Fitting a helical minibinder to an ArsR/SmtB regulator

How can a small protein cover a stretch of oily, aromatic side chains while accommodating the charges around it? That is the problem posed by this largely helical site on an ArsR/SmtB family transcription factor from an unclassified Pelagibacterium.

Target sequence: MDDDSIFRALSDPTRRAIFEKLADGSRNASALREGFGISQPAMSQHLGVLVGAGLVRQEREGRFVNYEVDPEGVGRIGRWLARYRAYWPARMADLGEVLKEMDQ

Starting binder, with two helices and 64 residues: MSKKKKKQKELLKKAVRLLLGIFENFLEVMEGDEDADPEELKKLMEINEEAFEEAEEILEEMES

Backbone model:
Amino acid sequence: MDDDSIFRALSDPTRRAIFEKLADGSRNASALREGFGISQPAMSQHLGVLVGAGLVRQEREGRFVNYEVDPEGVGRIGRWLARYRAYWPARMADLGEVLKEMDQ
Amino acid sequence: MSKKKKKQKELLKKAVRLLLGIFENFLEVMEGDEDADPEELKKLMEINEEAFEEAEEILEEMES
């Protein structure tokens, strides 16, 4: 599986906001658009990226398609971030070295 | 509806908020400018570590 799909899906701040809104409850695309002020094609593209990354899944409810957060996708985000958690102390150490040089 | 399903939804909401916050803070630290205040960056790292611990607990609870 392409781990870069998680990063690409969440690198856009609008897409992060859409994903968080869906965590509050499933919605169809029209209801989502009301809160974001974007065109229907733009919302469709955002939802497609989130679905393709496995973060959001579609749920048919009558004639409407609702979108909801995929719990397995949330686990994938957690595992992805855990890999970069190991870099956290090293990144802070790198920053500390830069700051010592600036104090000269 | 069921207590388990309602609890799972609340755990999911908390996990998403925590993980997105960690992701955003990670981006900010990794892409931070050279003028960043080191004490503020340290606070961000501490916030992220607490958030990671909480998120791990939530994810484990969701899998139980």

All structures and binding outcomes here are computed estimates, and none has been measured. Each mutant is compared with the parent sequence, meaning the best design so far. Substituted residues belong to the binder, and the residues they touch belong to the target.

1. Leu19, in the first helix, lies against the target's Val74, Ile77, Gly78 and Leu81. What follows from Leu19 to Tyr? Prediction: the mutant ranks better and becomes the parent sequence. Tyrosine keeps the same partners, and its broad ring probably covers more of the surface left open by Gly78, which has no side chain.

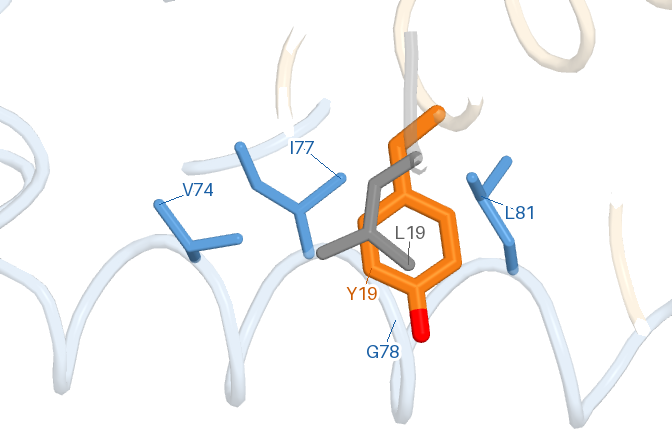
Leu19 to Tyr beside Val74, Ile77, Gly78 and Leu81, with the old side chain gray, the new one orange and target residues blue. Throughout, dashed lines are the polar contacts of just the one model drawn; only those that persist from model to model count as bonds in the text.

2. Val16 touches Phe19, Ala23 and Val74 of the target, while Leu41, in the second helix, touches Leu95. How do Val16 to Leu and Leu41 to His fare together? Prediction: they rank worse. Leu16 adds Val69 and His41 meets Met92 instead, but binder residues 12, 20 and 52 lose contacts. Crowding at 16 or polarity at 41 could be responsible.

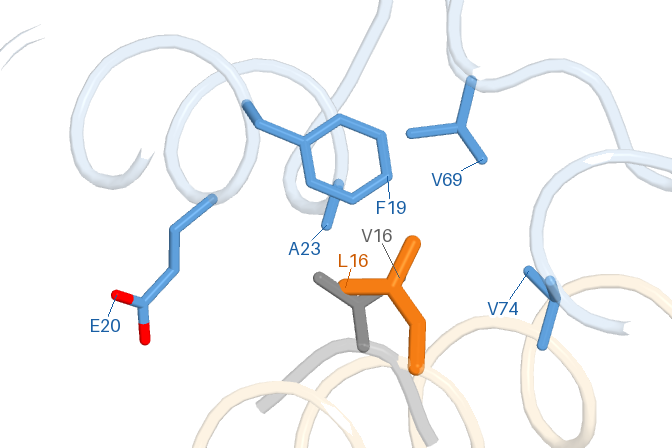
Val16 to Leu near the target's Phe19, Glu20, Ala23, Val69 and Val74.

3. Met30 has no lasting contact with the target. Does Met30 to Lys matter? Prediction: the substitution is deleterious. Lysine finds no partner either, so the contacts leave this result unexplained.

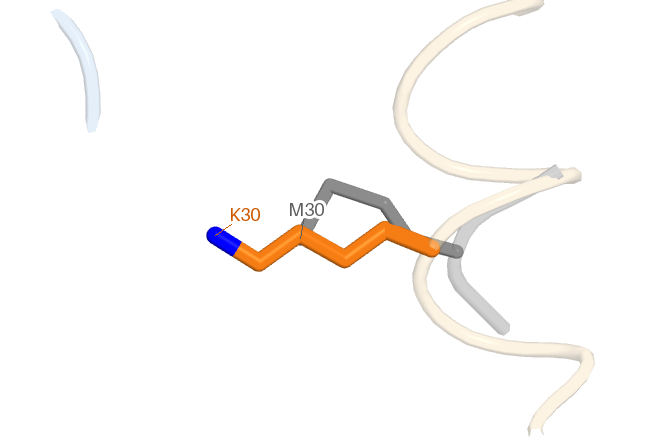
Met30 to Lys, with no target residue close enough to draw.

4. Lys9 grazes Gly25 and Ser26; Phe23 sits among Phe7, Leu10, Ser11, Arg16, Trp80 and Leu81; Phe26 meets Tyr84 and Trp88. What about Lys9 to Arg, Phe23 to Asn and Phe26 to Tyr? Prediction: the mutant is far less likely to bind, and the model cannot place it reliably. A small polar amide in the oily hollow around 23 is a plausible cause, though it is not tested alone.

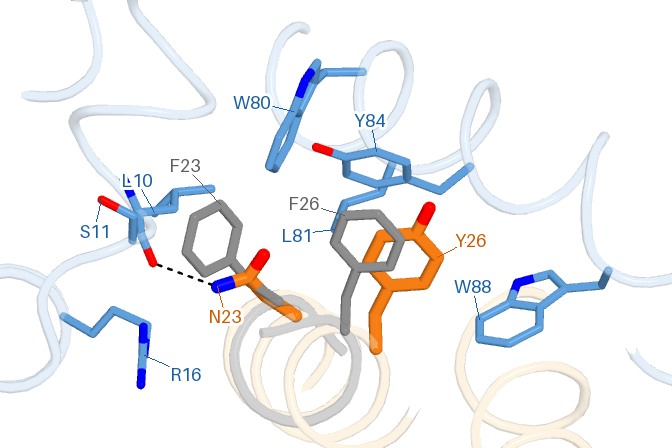
Phe23 to Asn and Phe26 to Tyr near Leu10, Trp80, Leu81, Tyr84 and Trp88.

5. With Phe26 resting on Tyr84 and Trp88, what does Phe26 to Met do? Prediction: it is neutral, and the parent sequence stays. Methionine keeps both partners and reaches Trp80 and Leu81, suggesting that a flexible nonpolar chain can stand in for the ring.

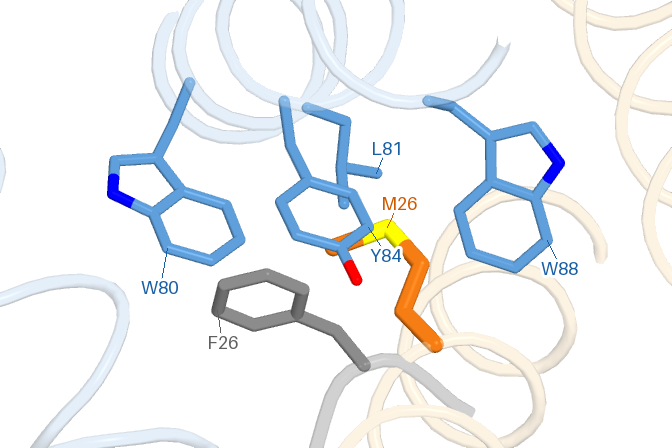
Phe26 to Met among Trp80, Leu81, Tyr84 and Trp88.

6. Return to Phe23, in its hollow by Phe7, Leu10 and Trp80. How does Phe23 to Leu compare? Prediction: it ranks about the same and is not kept. Leucine touches only Leu10, Trp80 and Leu81, yet that nonpolar packing appears sufficient.

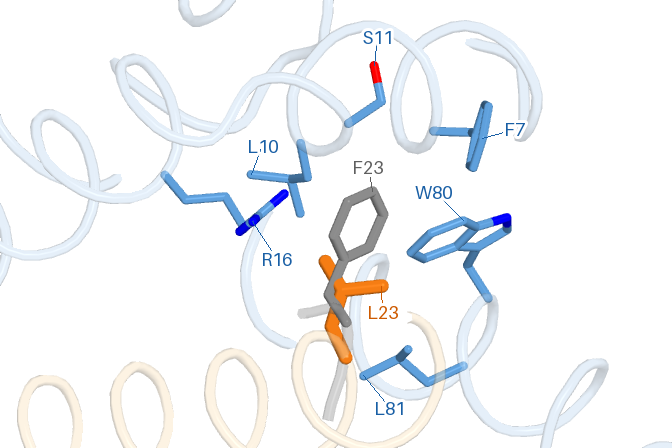
Phe23 to Leu near Phe7, Leu10, Ser11, Arg16, Trp80 and Leu81.

7. Met45, in the second helix, leans on Trp88 and Met92. What comes of Met45 to Gly? Prediction: the mutant is more likely to bind, by the model, and becomes the parent sequence. Glycine only skims the target, but the binder's Ile22 now reaches Trp88, and Phe26 gains Trp80 and Leu95. Although some other contacts lapse, removing bulk may let this part of the target settle against the first helix.

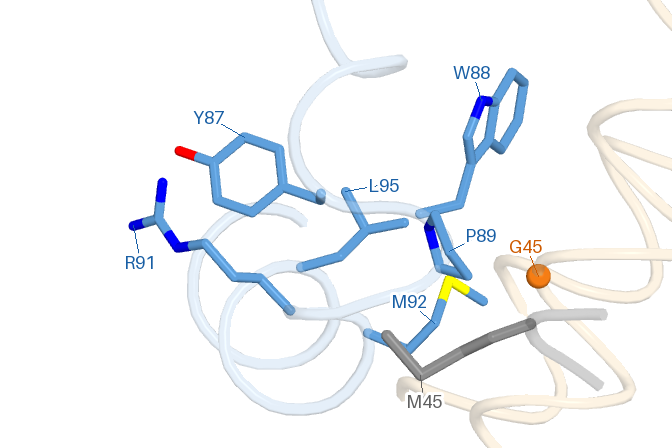
Met45 to Gly near Trp88, Pro89, Met92 and Leu95.

8. Asn48 also touches Trp88. What is the effect of Asn48 to Trp? Prediction: the mutant ranks far worse. The new ring contacts Tyr84, Arg85 and Trp88, but Ile22 loses Trp88, and Phe26 loses Leu81 and Leu95. The bulky indole probably gains its contacts at the expense of the first helix.

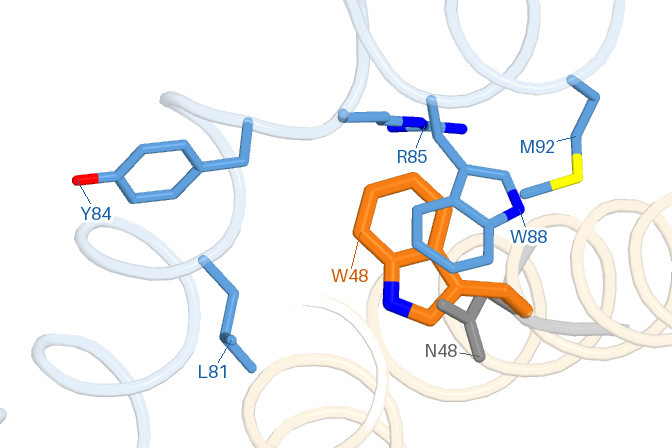
Asn48 to Trp beside Leu81, Tyr84, Arg85, Trp88 and Met92.

9. Glu49 forms a salt bridge with Arg85 and a hydrogen bond to Trp88. Where does Glu49 to Tyr lead? Prediction: it is deleterious. Tyrosine makes no persistent contact, so the likely cost is giving up both interactions with nothing in return.

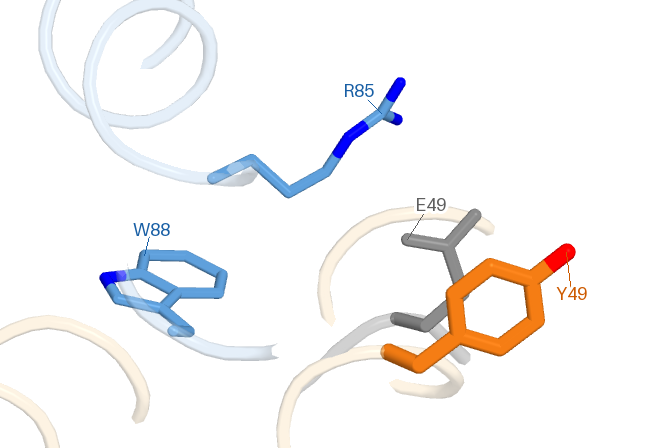
Glu49 to Tyr near Arg85 and Trp88.

10. Asp33, in the binder's loop, pairs with Lys100 and lies near the like-charged Glu97; Leu44 touches Met92; Glu49 holds Arg85 and Trp88. What of Asp33 to Ile, Leu44 to His and Glu49 to Met? Prediction: binding is far less likely, by the model. Ile33 finds Leu95 and Met49 lies on Arg85 and Pro89, but His44 has no partner. Two salt bridges go, and Phe26 loses Trp80, Tyr84 and Leu99. These losses may add up, with no single substitution clearly to blame.

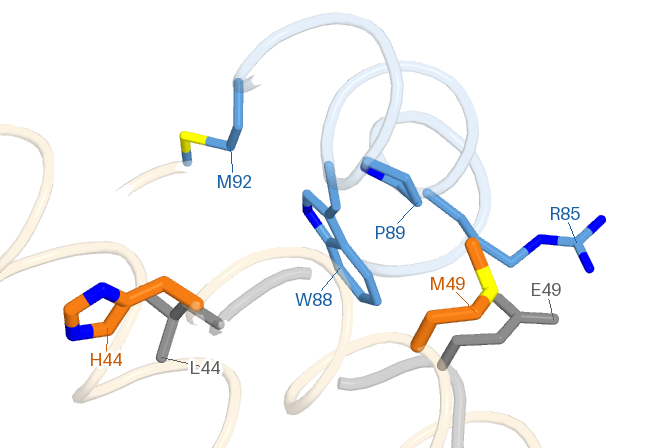
Glu49 to Met and Leu44 to His near Arg85, Trp88, Pro89 and Met92.

11. Tyr19 covers Val74, Ile77, Gly78 and Leu81, and Asn48 adjoins Trp88. How does the model judge Tyr19 to Asp with Asn48 to Lys? Prediction: the pair is strongly deleterious, and no dependable bound arrangement emerges. Both put charge against nonpolar surface, where shedding water is costly, so either could contribute.

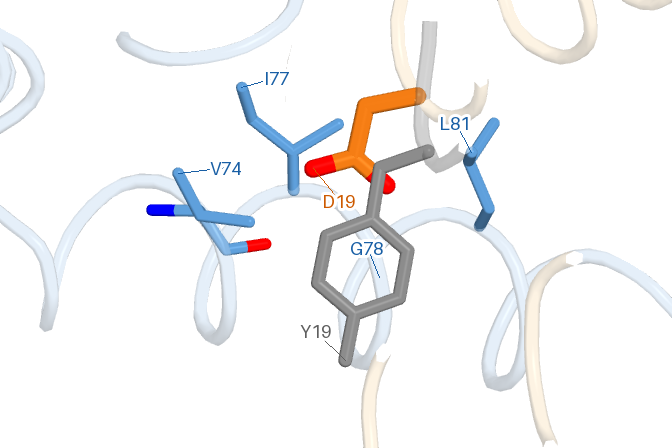
Tyr19 to Asp beside Val74, Ile77, Gly78 and Leu81.

12. Phe23 now touches Phe7, Leu10, Ser11 and Trp80, while Phe26 spans Trp80, Leu81, Tyr84, Trp88, Leu95 and Leu99. What if Phe23 to Leu accompanies Phe26 to Tyr? Prediction: the ranking hardly moves, and neither is kept. Leu23 touches Leu10 and Leu81. Tyr26 retains Leu81, Tyr84 and Trp88 and hydrogen bonds to the Leu81 backbone, perhaps offsetting lost packing. Its tolerance here casts further suspicion on Asn23 in mutant 4.

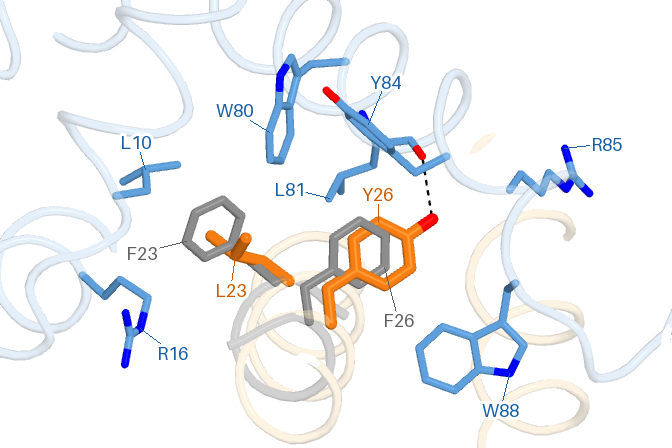
Phe26 to Tyr and Phe23 to Leu near Leu10, Trp80, Leu81, Tyr84 and Trp88.

13. Lys13 touches Ala23 and pairs with Asp24; Glu24 pairs with the target's Arg16; Leu41 touches Met92 and Ala93. What happens with Lys13 to Val, Glu24 to Gln and Leu41 to Phe? Prediction: the mutant ranks worse. Val13 keeps only Ala23, Phe41 keeps only Met92, and Gln24 hydrogen bonds to Arg16. Losing two salt bridges is a reasonable explanation, though the ring at 41 may contribute.

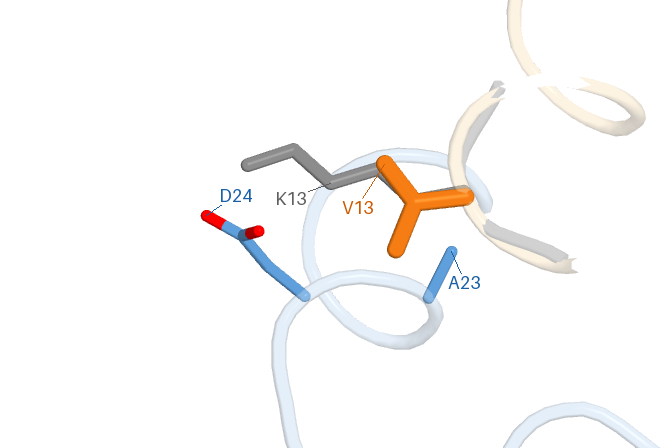
Lys13 to Val beside Ala23 and Asp24.

14. In the current parent sequence, Met30 touches Phe7, Leu99 and Lys100, while Met62 has no regular partner. What do Met30 to Lys and Met62 to Tyr bring? Prediction: together they are beneficial, and both carry forward. Lys30 keeps those contacts and adds a salt bridge to Asp103, while Tyr62 reaches Pro71. Unlike in mutant 3, the lysine has an acid to pair with, which may help, but the credit cannot be divided.

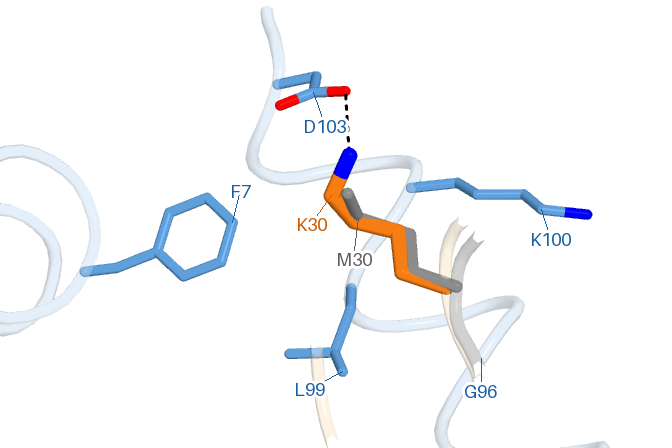
Met30 to Lys among Phe7, Gly96, Leu99, Lys100 and Asp103.

15. Phe26 sits among Trp80, Tyr84, Trp88 and nearby leucines; Glu49 pairs with Arg85 and touches Trp88; Leu59 meets Val74. How do Phe26 to Met, Glu49 to Leu and Leu59 to Met combine? Prediction: the mutant ranks better and takes over as parent sequence. Both methionines keep their predecessors' partners, while Leu49 lies against Arg85, Trp88 and Pro89. Packing may replace the salt bridge at 49, as it does not with tyrosine, though leucine's share of the gain is unknown.

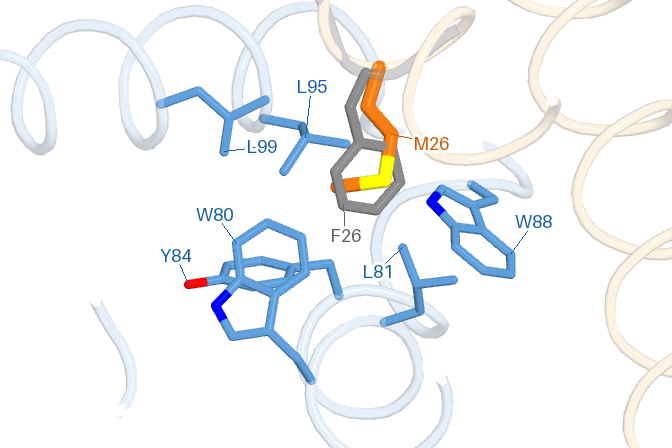
Phe26 to Met among Trp80, Leu81, Tyr84, Trp88, Leu95 and Leu99.

16. Glu53 pairs with Arg85, and Ile58 makes no sustained target contact. What results from Glu53 to Asp with Ile58 to Ala? Prediction: the pair is neutral and is not adopted. Aspartate preserves the salt bridge and alanine stays clear of the target, which probably explains why little changes.

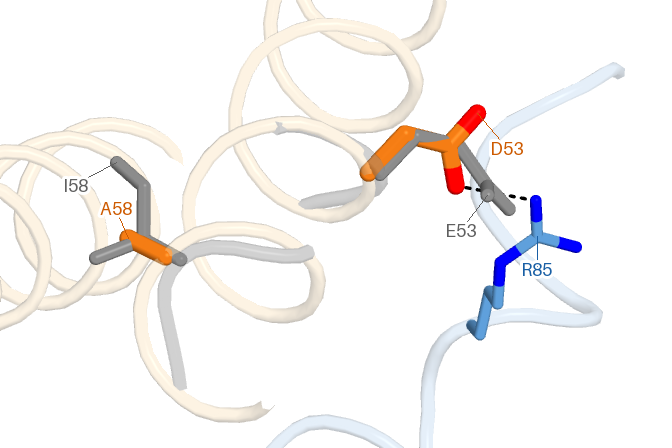
Glu53 to Asp and Ile58 to Ala, with the target's Arg85.

The best design is mutant 15, which ranks far better than the start. It carries Leu19 to Tyr, Phe26 to Met, Met30 to Lys, Met45 to Gly, Glu49 to Leu, Leu59 to Met and Met62 to Tyr.

Final sequence: MSKKKKKQKELLKKAVRLYLGIFENMLEVKEGDEDADPEELKKLGEINLEAFEEAEEIMEEYES

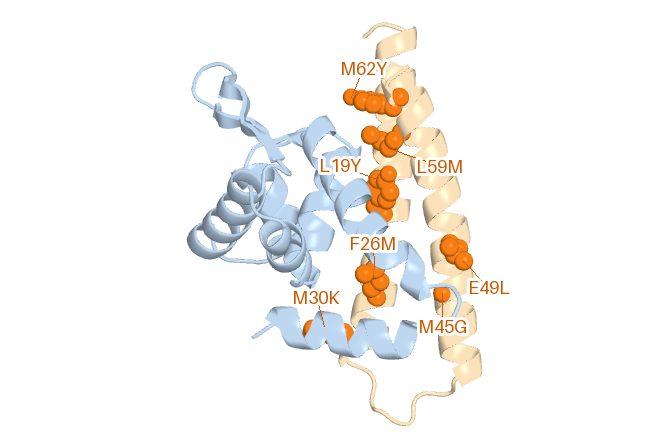
The final complex, with the target pale blue, the binder pale orange and side chains that differ from the start as orange spheres.

What, then, does this target want? The predictions favor a largely nonpolar face along the binder's first helix: Val16 and Leu20 near the target's Phe19, tyrosine at 19 over Gly78, phenylalanine or leucine at 23, and methionine or an aromatic ring at 26. On the second helix they favor room around Trp88, with glycine at 45 and the modest asparagine at 48, while Leu49 and Phe52 pack beside Arg85 and Tyr62 reaches Pro71.

At the rim, the best design pairs binder Lys13, Arg17, Glu24, Lys30 and Glu53 with target Asp24, Glu20, Arg16, Asp103 and Arg85, respectively. The predictions argue against bulk at 48 and against surrendering a salt bridge without new contacts. From combined substitutions only, they also caution against small polar or charged side chains at 19 and 23.